Client: What is the target, and where on it does the binder sit?

Consultant: It is a PaaX family transcriptional regulator from Acinetobacter, though the sequence may cover just one domain. The site is mostly helical, with a few loop residues. Every structure and every effect on binding we discuss is a computer prediction, with no measurement behind it.

Client: Here is the target sequence: MSLNAKSFIIDLLLASGGQTLSIKQLVSAAHILNISENNTRVAVTRLCQEEMIESVARGQYKLTANAERWGSIVIHRNHRLRRTKAWNQHYLAVLTTSLGRTDRTALNRREKILKHTGFRELETGFFVRPDNLNLTLDELKTELTQQGLENAATLMQVAAFDPATQTQISTLWDTQKLNQRYEKYSVQLKQWLTHAQDMHPLNLARESFLLGRETIALMLTDPLLPSPLVDTASREDFFQAVLQLDHIGQETWRKLNQDHLN

The binder is a nanobody, numbered sequentially along its chain, and it starts as: QVQLQESGGGLVQPGGSLRLSCSASGSFSTILDMGWYRQALGKQRELVANIDLDGSADYIDSVKGRFTISRDNAKNMVYLQMNSLKPEDTAVYFCNAEAIEERWILYGVDYWGQGTQVTVSS

Modelled complex:
């Protein structure tokens, strides 16, 4: 039941505010999550080779400037894309038919970026979502192209579809599943937050990390559909609980690393 | 890079059962969707079953009631229990996973296994 050591080390260094951590600190932190010393040392070597971390002294590692900058850009981008506005019953659309489908890596990236921004494919190469993101069309295109969407993709605002097409569009998301997810995780996270104050620090670190990875992934990939398509109040409760969990997790891991002076 | 390794394929008689397994290893934060695709000789690869992070599964109509997809998130494993196998189920079965390499990245990347052969011979 091992977690990915490379990803954990990056998360740990980000949570440490870009501070230097020793190999002993990395191994000790990784053991909390049942990551072996060997896997930790192999991951450190690979991260150095990939220029994600650098050795600043023997056995001392920090994020590279580029990795730290990249992390900051990703976090700010995600916050911008999570801002919504009241739905005007219009749609955003992306047309990709001019881009071709033979480069499978580009096609995969294109479709995943659009899916995780809440678009769904209405017809091959034509993607739609409700127009409830608090971004201009130019801002949205900038955000999508920074993630890897091809610049030749055409973004547009659509005032209306005919009623049959509008009905078809409403089926592109499983809104019942989304509402159930918001309710399930809101309850689970609020119960966890209630008990976190009494939790042993090692258990707090382990649980906040594991639960955080799952719930942050769900939050970041949420389609951000407007009312009345989903219960937006329930979604906000879920998102706030995720952010509280993440805050507790980062503080817990930071304190554990400060207590390791080896 | 994520690596997917399938196992559990083989030769089976019609009406028989097989259980496919796929393990995910390598560099990732979270695996979102996992699934199974198949490609019969001379045909295009088609989705068989998909399971998302919180356990919701979807199947193509021809396998509903016969196949069950499940996952173990702690082990990064996905399984396909195939019952009541028919000759038309003969194909190479590919594991698929969408993985986020870093916690705060908005999108995942699809990875594919090399495939495992399932043969249902009368």

The first variant changes binder Tyr107 to Trp. What happens?

Consultant: Tyr107, in CDR3, lies against the target's Ile113 and Gln147 and hydrogen bonds to the Gln147 backbone. With Trp, predicted affinity is about the same, so the starting design remains the current lead. The larger ring keeps both neighbors and reaches target Arg109, but the hydrogen bond goes. The gain and loss may cancel.

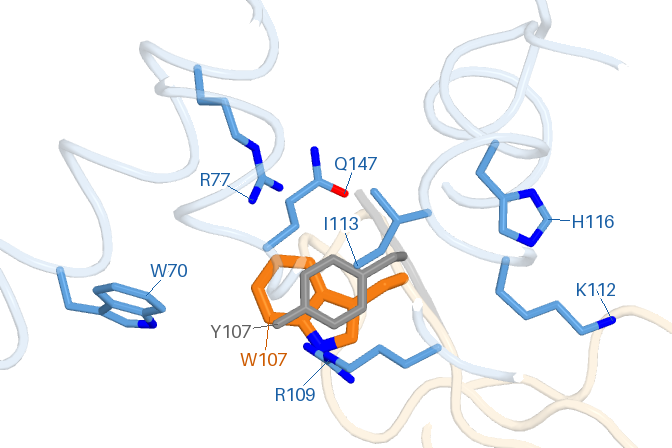
Binder Tyr107 to Trp near target Arg109, Ile113 and Gln147, with the old side chain gray, the new one orange and target residues blue. These views use one predicted model apiece and draw its polar contacts as dashes; the description keeps to bonds found in a majority of the models.

Client: What about Asp54 to Asn together with Glu98 to Leu?

Consultant: Asp54, in CDR2, forms a salt bridge with target Arg181. Glu98, in CDR3, pairs with target Lys112 and Lys115 and hydrogen bonds to His116. This variant comes out behind in the prediction and is dropped. It has no reliable pose to read contacts from. Removing two negative charges that face basic residues is a plausible cause, but their effects can't be separated.

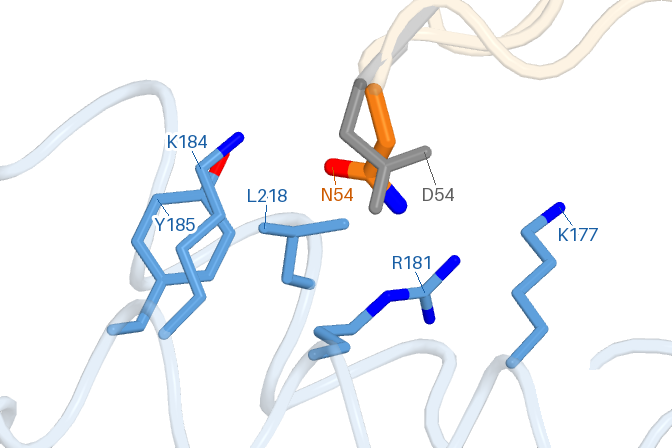
Binder Asp54 to Asn, superposed on the earlier pose, near target Lys177, Arg181 and Tyr185.

Client: And Leu32 to Ser?

Consultant: Leu32, in CDR1, only grazes the target's His116, Ala217 and Thr221. Predicted affinity is lower with Ser, so Leu stays. The model settles on no trustworthy placement, and such light contacts hardly explain that. Leucine's greasy bulk may help hold its own loop in shape.

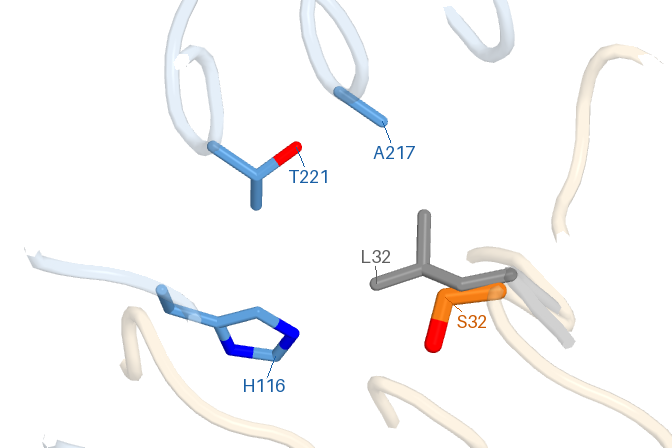
Binder Leu32 to Ser near target His116, Ala217 and Thr221.

Client: How does Tyr107 to Thr fare?

Consultant: This again replaces the ring that rests on target Ile113 and Gln147 and bonds to the latter's backbone. The variant comes out ahead in the prediction and becomes the current lead. Thr107 itself just brushes Gln147. Elsewhere, binder Leu32 settles against target Thr221 and binder Ile105 against Val74, while binder Leu106 leaves Gln147. Since Trp brought no benefit, a ring seems unnecessary here, and a small side chain may let the loops seat better.

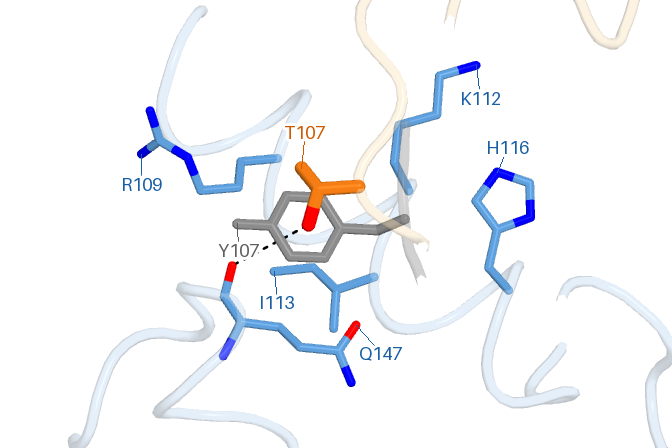
Binder Tyr107 to Thr near target Lys112, Ile113 and Gln147.

Client: What does Glu102 to Tyr do?

Consultant: Glu102, in CDR3, sits close to target Asp11, another negative charge. The prediction puts Tyr about level with the current lead, so it isn't adopted. The ring contacts target Ser7, Ile10 and Met52, and the backbone of binder Gly26 bonds to target Asn4. Trading repulsion for packing looks useful, so the contacts leave this tie unexplained.

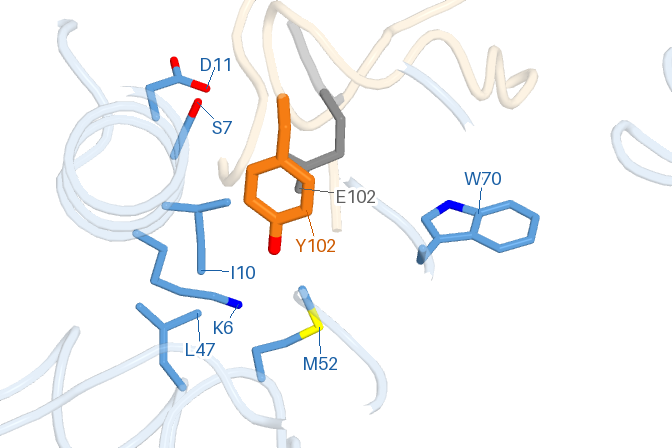
Binder Glu102 to Tyr near target Ser7, Ile10, Asp11 and Met52.

Client: Suppose Trp104 goes to Gly?

Consultant: Trp104, in CDR3, lies against the target's Ile216, Met219 and Leu220, and its backbone bonds to target Asn78. Gly falls behind in the prediction, and Trp is kept. Gly makes no lasting contact, and the pose moves. Binder Thr30 loses target Arg213 and Ala217, and binder Glu102 ends up near the like charge of target Glu50. The big ring probably anchors the loop on that hydrophobic patch, and glycine's flexibility may add to the loss.

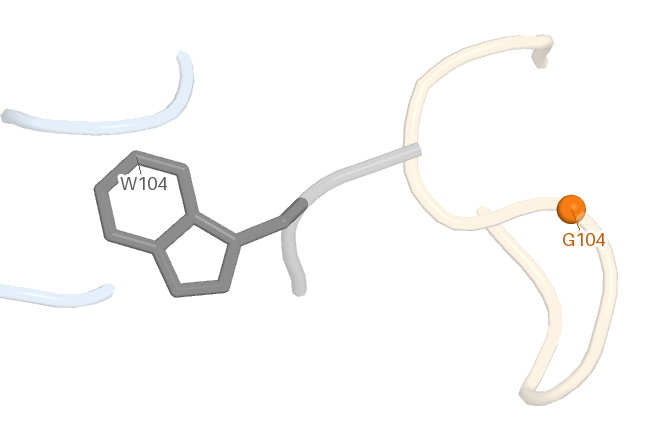
Binder Trp104 to Gly, with the two binders superposed and no target residue near enough to draw.

Client: What comes of Gly26 to Val plus Glu102 to Trp?

Consultant: Gly26, in CDR1, makes only glancing contact with target Ser2 and Asn4, and Glu102 is still beside target Asp11. Predicted affinity is far lower, so neither mutation is kept. No dependable pose emerges. Val might forbid a backbone shape that Gly allows, or Trp might be too bulky, but the pair can't tell us which.

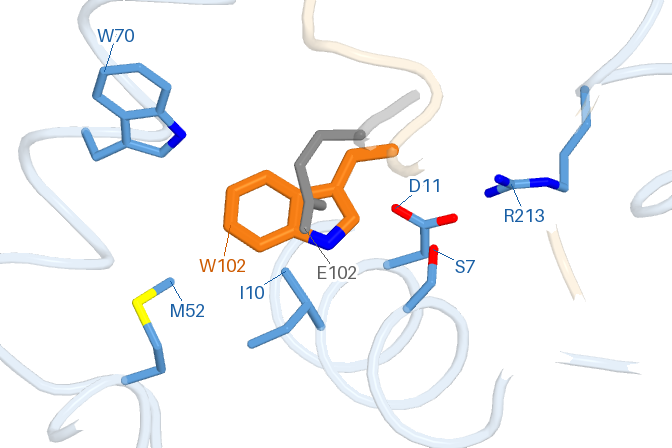
Binder Glu102 to Trp near target Ser7, Ile10, Asp11 and Trp70.

Client: And Asp54 to Glu with Glu98 to Tyr?

Consultant: Asp54 has its salt bridge to target Arg181, while Glu98 pairs with target Lys112 and hydrogen bonds to His116. Together the mutations give higher predicted affinity, and both enter the current lead.

The longer Glu54 keeps the salt bridge, reaches target Leu218 and hydrogen bonds to Tyr185, although it also nears the negative Glu214. Tyr98 rests against target Lys112 and His116, and binder Asp33 gains contacts with both. Binder Asp52 and Ser56 let go of target Lys177. Broader packing with the Arg181 pairing intact may explain the gain, but neither mutation can take the credit alone.

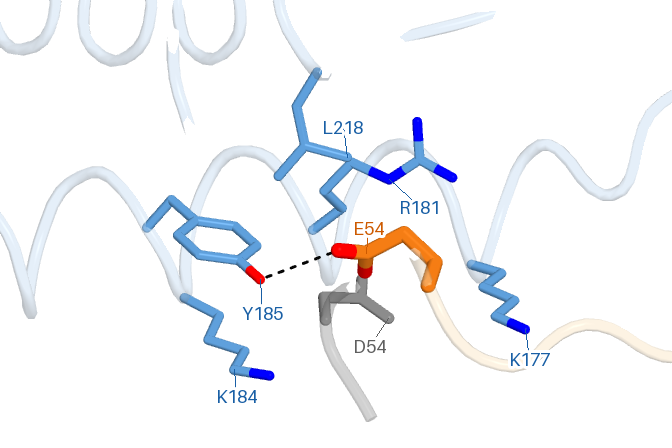
Binder Asp54 to Glu near target Arg181, Tyr185 and Leu218.

Client: What if Tyr98 then becomes Gln?

Consultant: That replaces the ring lying on target Lys112 and His116. The variant comes out far behind in the prediction, so Tyr stays. Gln still touches Lys112 and hydrogen bonds to His116, but binder Asp33 loses its own bond to His116, and binder Glu54 its bond to target Tyr185. A flat ring probably supports this region in a way that a flexible, neutral amide cannot.

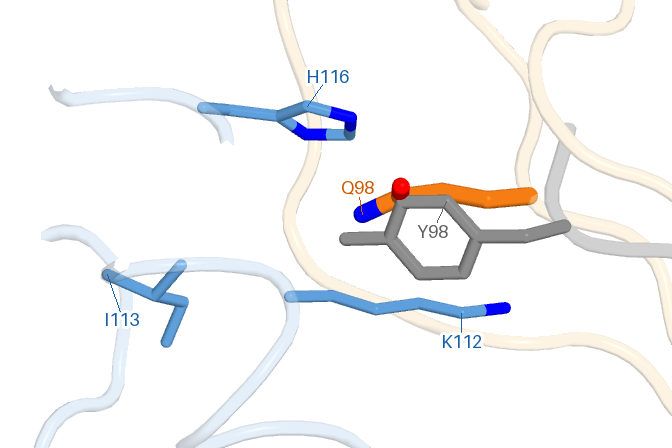
Binder Tyr98 to Gln near target Lys112, Ile113 and His116.

Client: How about Asp33 to Ser and Asp110 to Trp?

Consultant: Asp33, in CDR1, touches target Lys112, forms a salt bridge with Lys115 and hydrogen bonds to His116. Asp110, in CDR3, pairs with Lys112 and bonds to target Asn108. Predicted affinity is much lower, and the current lead is unchanged. The model finds no convincing pose. This lysine-bearing stretch likely needs acidic partners, though the bulk of Trp could also be responsible.

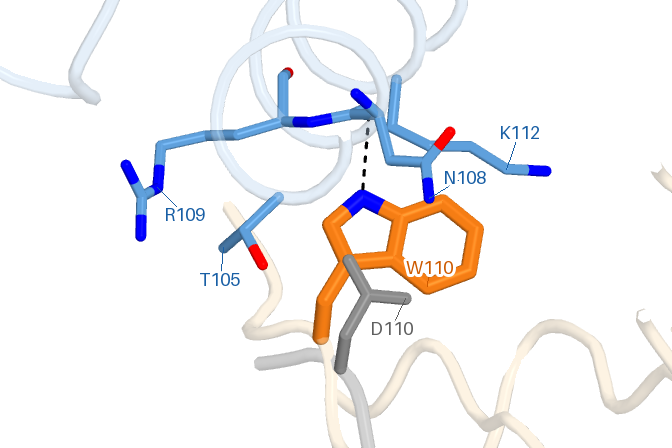
Binder Asp110 to Trp near target Asn108, Arg109 and Lys112.

Client: What is the effect of Leu106 to Tyr?

Consultant: In the current lead, this CDR3 leucine sits against target His116 and Gln147. The prediction places Tyr well behind, so Leu is retained. Tyr keeps Gln147 but trades His116 for target Thr221. Binder Asp33 also slips off target Lys112, and binder Glu54 loses its bond to Tyr185. The longer, more polar side chain may fit poorly and nudge the other loops.

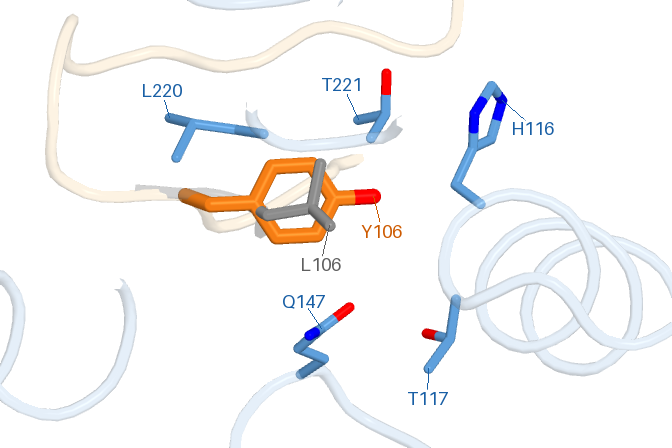
Binder Leu106 to Tyr near target His116, Gln147 and Thr221.

Client: And Glu102 to Tyr on this background?

Consultant: Here Glu102 touches and hydrogen bonds to target Ser7. This time predicted affinity is higher, and Tyr102 joins the current lead. Its ring lies against target Ser7, Ile10 and Trp70. Binder Trp104 gains target Leu220 and framework Trp112 gains target Asn108, although binder Glu54 loses Tyr185 and binder Asp110 loses its salt bridge to Lys112.

A ring plausibly suits this partly hydrophobic surface. The same mutation was neutral earlier, so its value seems to depend on the changes since made at binder positions 54 and 98.

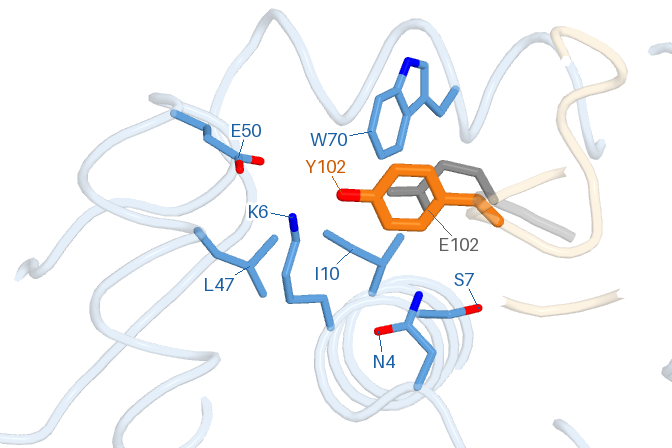
Binder Glu102 to Tyr near target Ser7, Ile10 and Trp70.

Client: What happens with Arg103 to Lys and Gly108 to Ala?

Consultant: Both are in CDR3. Arg103 forms a salt bridge with target Asp11, bonds to the Phe209 backbone and lies along Phe209, Arg213 and Ile216. Gly108 has no consistent target contact. The pair comes out far behind in the prediction and is discarded.

Lys still touches Asp11, Arg213 and Ile216, but the salt bridge and both Phe209 contacts vanish. The Ala108 backbone bonds to target Arg109, while binder Trp104 loses Leu220. Arginine's broad guanidinium group may bridge partners that lysine cannot, or Ala may strain the loop.

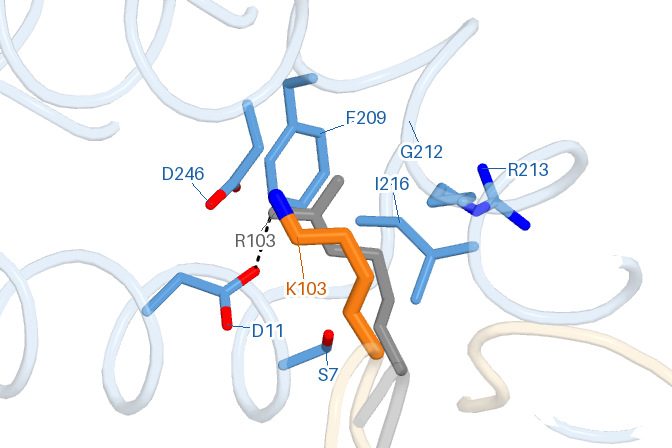
Binder Arg103 to Lys near target Asp11, Phe209, Arg213 and Ile216.

Client: What about Val109 to Pro?

Consultant: Val109, in CDR3, has no stable contact with the target. Predicted affinity is far lower with Pro, so Val remains. Pro makes no steady contact either. CDR1 gains a few contacts, but binder Arg103 loses its packing on target Arg213, and framework Arg45 its backbone bond to target Arg104. The cause is probably indirect, since proline restricts the backbone and could reshape CDR3.

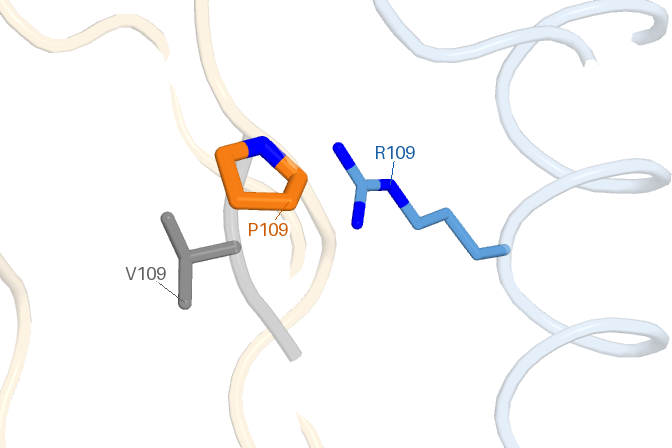
Binder Val109 to Pro near target Arg109.

Client: And Leu53 to Arg?

Consultant: Leu53, in CDR2, rests on target Glu214 and Leu218. Arg comes out behind in the prediction and isn't kept. It forms a salt bridge with Glu214 but gives up the packing. Binder Ser29 and Thr30 also lose their hydrogen bonds to target Arg213, and binder Ser27 its bond to Asn4. The new charge pair apparently cannot repay the lost hydrophobic contact and the disturbance to CDR1.

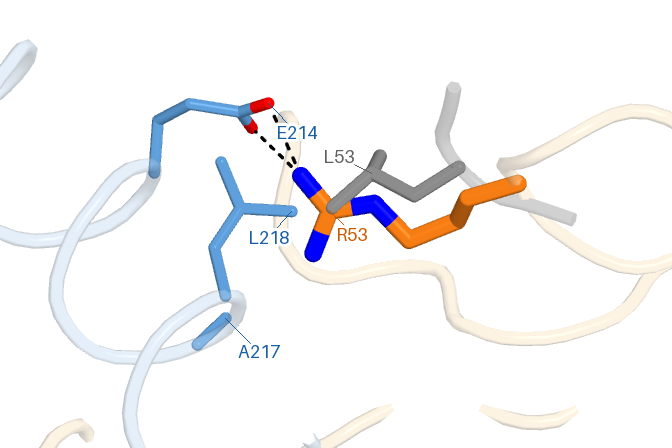
Binder Leu53 to Arg near target Glu214, Ala217 and Leu218.

Client: How does Tyr102 to Phe compare?

Consultant: Tyr102 lies against target Ser7, Ile10 and Trp70. Without its hydroxyl, predicted affinity is essentially unchanged, so the current lead keeps Tyr. Phe holds on to Ser7 and Ile10 and exchanges Trp70 for target Leu47 and Met52. The ring seems to matter more than the hydroxyl.

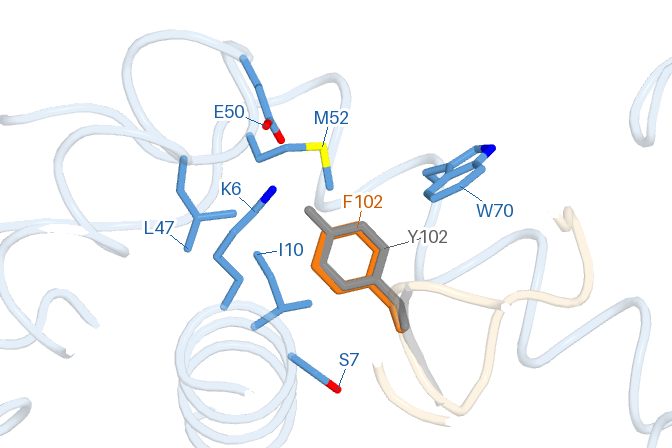
Binder Tyr102 to Phe near target Ile10, Leu47, Met52 and Trp70.

Client: Which design is best overall?

Consultant: The one carrying Asp54 to Glu, Glu98 to Tyr, Glu102 to Tyr and Tyr107 to Thr. Its predicted affinity is far higher than the starting design's, and its interface is modelled with confidence. Its sequence is: QVQLQESGGGLVQPGGSLRLSCSASGSFSTILDMGWYRQALGKQRELVANIDLEGSADYIDSVKGRFTISRDNAKNMVYLQMNSLKPEDTAVYFCNAYAIEYRWILTGVDYWGQGTQVTVSS

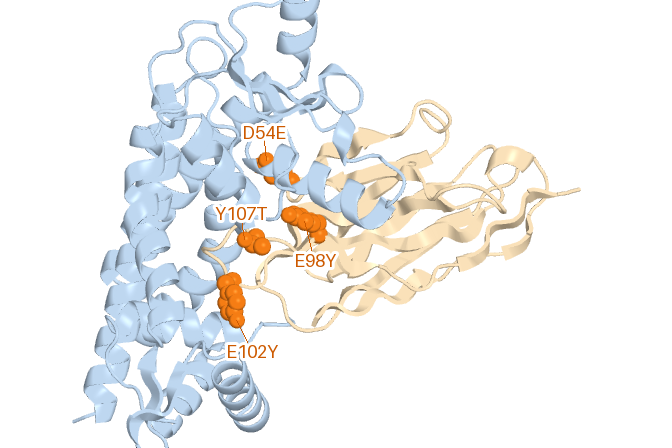
The whole final complex, with the target pale blue, the binder pale orange and the side chains that differ from the start as orange spheres.

Client: So what does this target want from a binder?

Consultant: The predictions favor a large hydrophobic anchor, binder Trp104, on target Ile216, Met219 and Leu220. They favor Tyr at binder position 98 against target Lys112 and His116, and, in this background, Tyr or Phe at 102 by target Ser7 and Ile10. Leucine suits binder positions 32, 53 and 106, and the small Thr suits 107.

The favored designs also pair binder Asp33 with target Lys115, binder Glu54 with target Arg181, and binder Arg103 with target Asp11, though those positions were only changed alongside others. The predictions argue against stripping acids that face the target's basic residues, swapping Leu53's packing for a charge, putting Tyr at 106, or placing proline at 109, even though that position makes no steady contact with the target.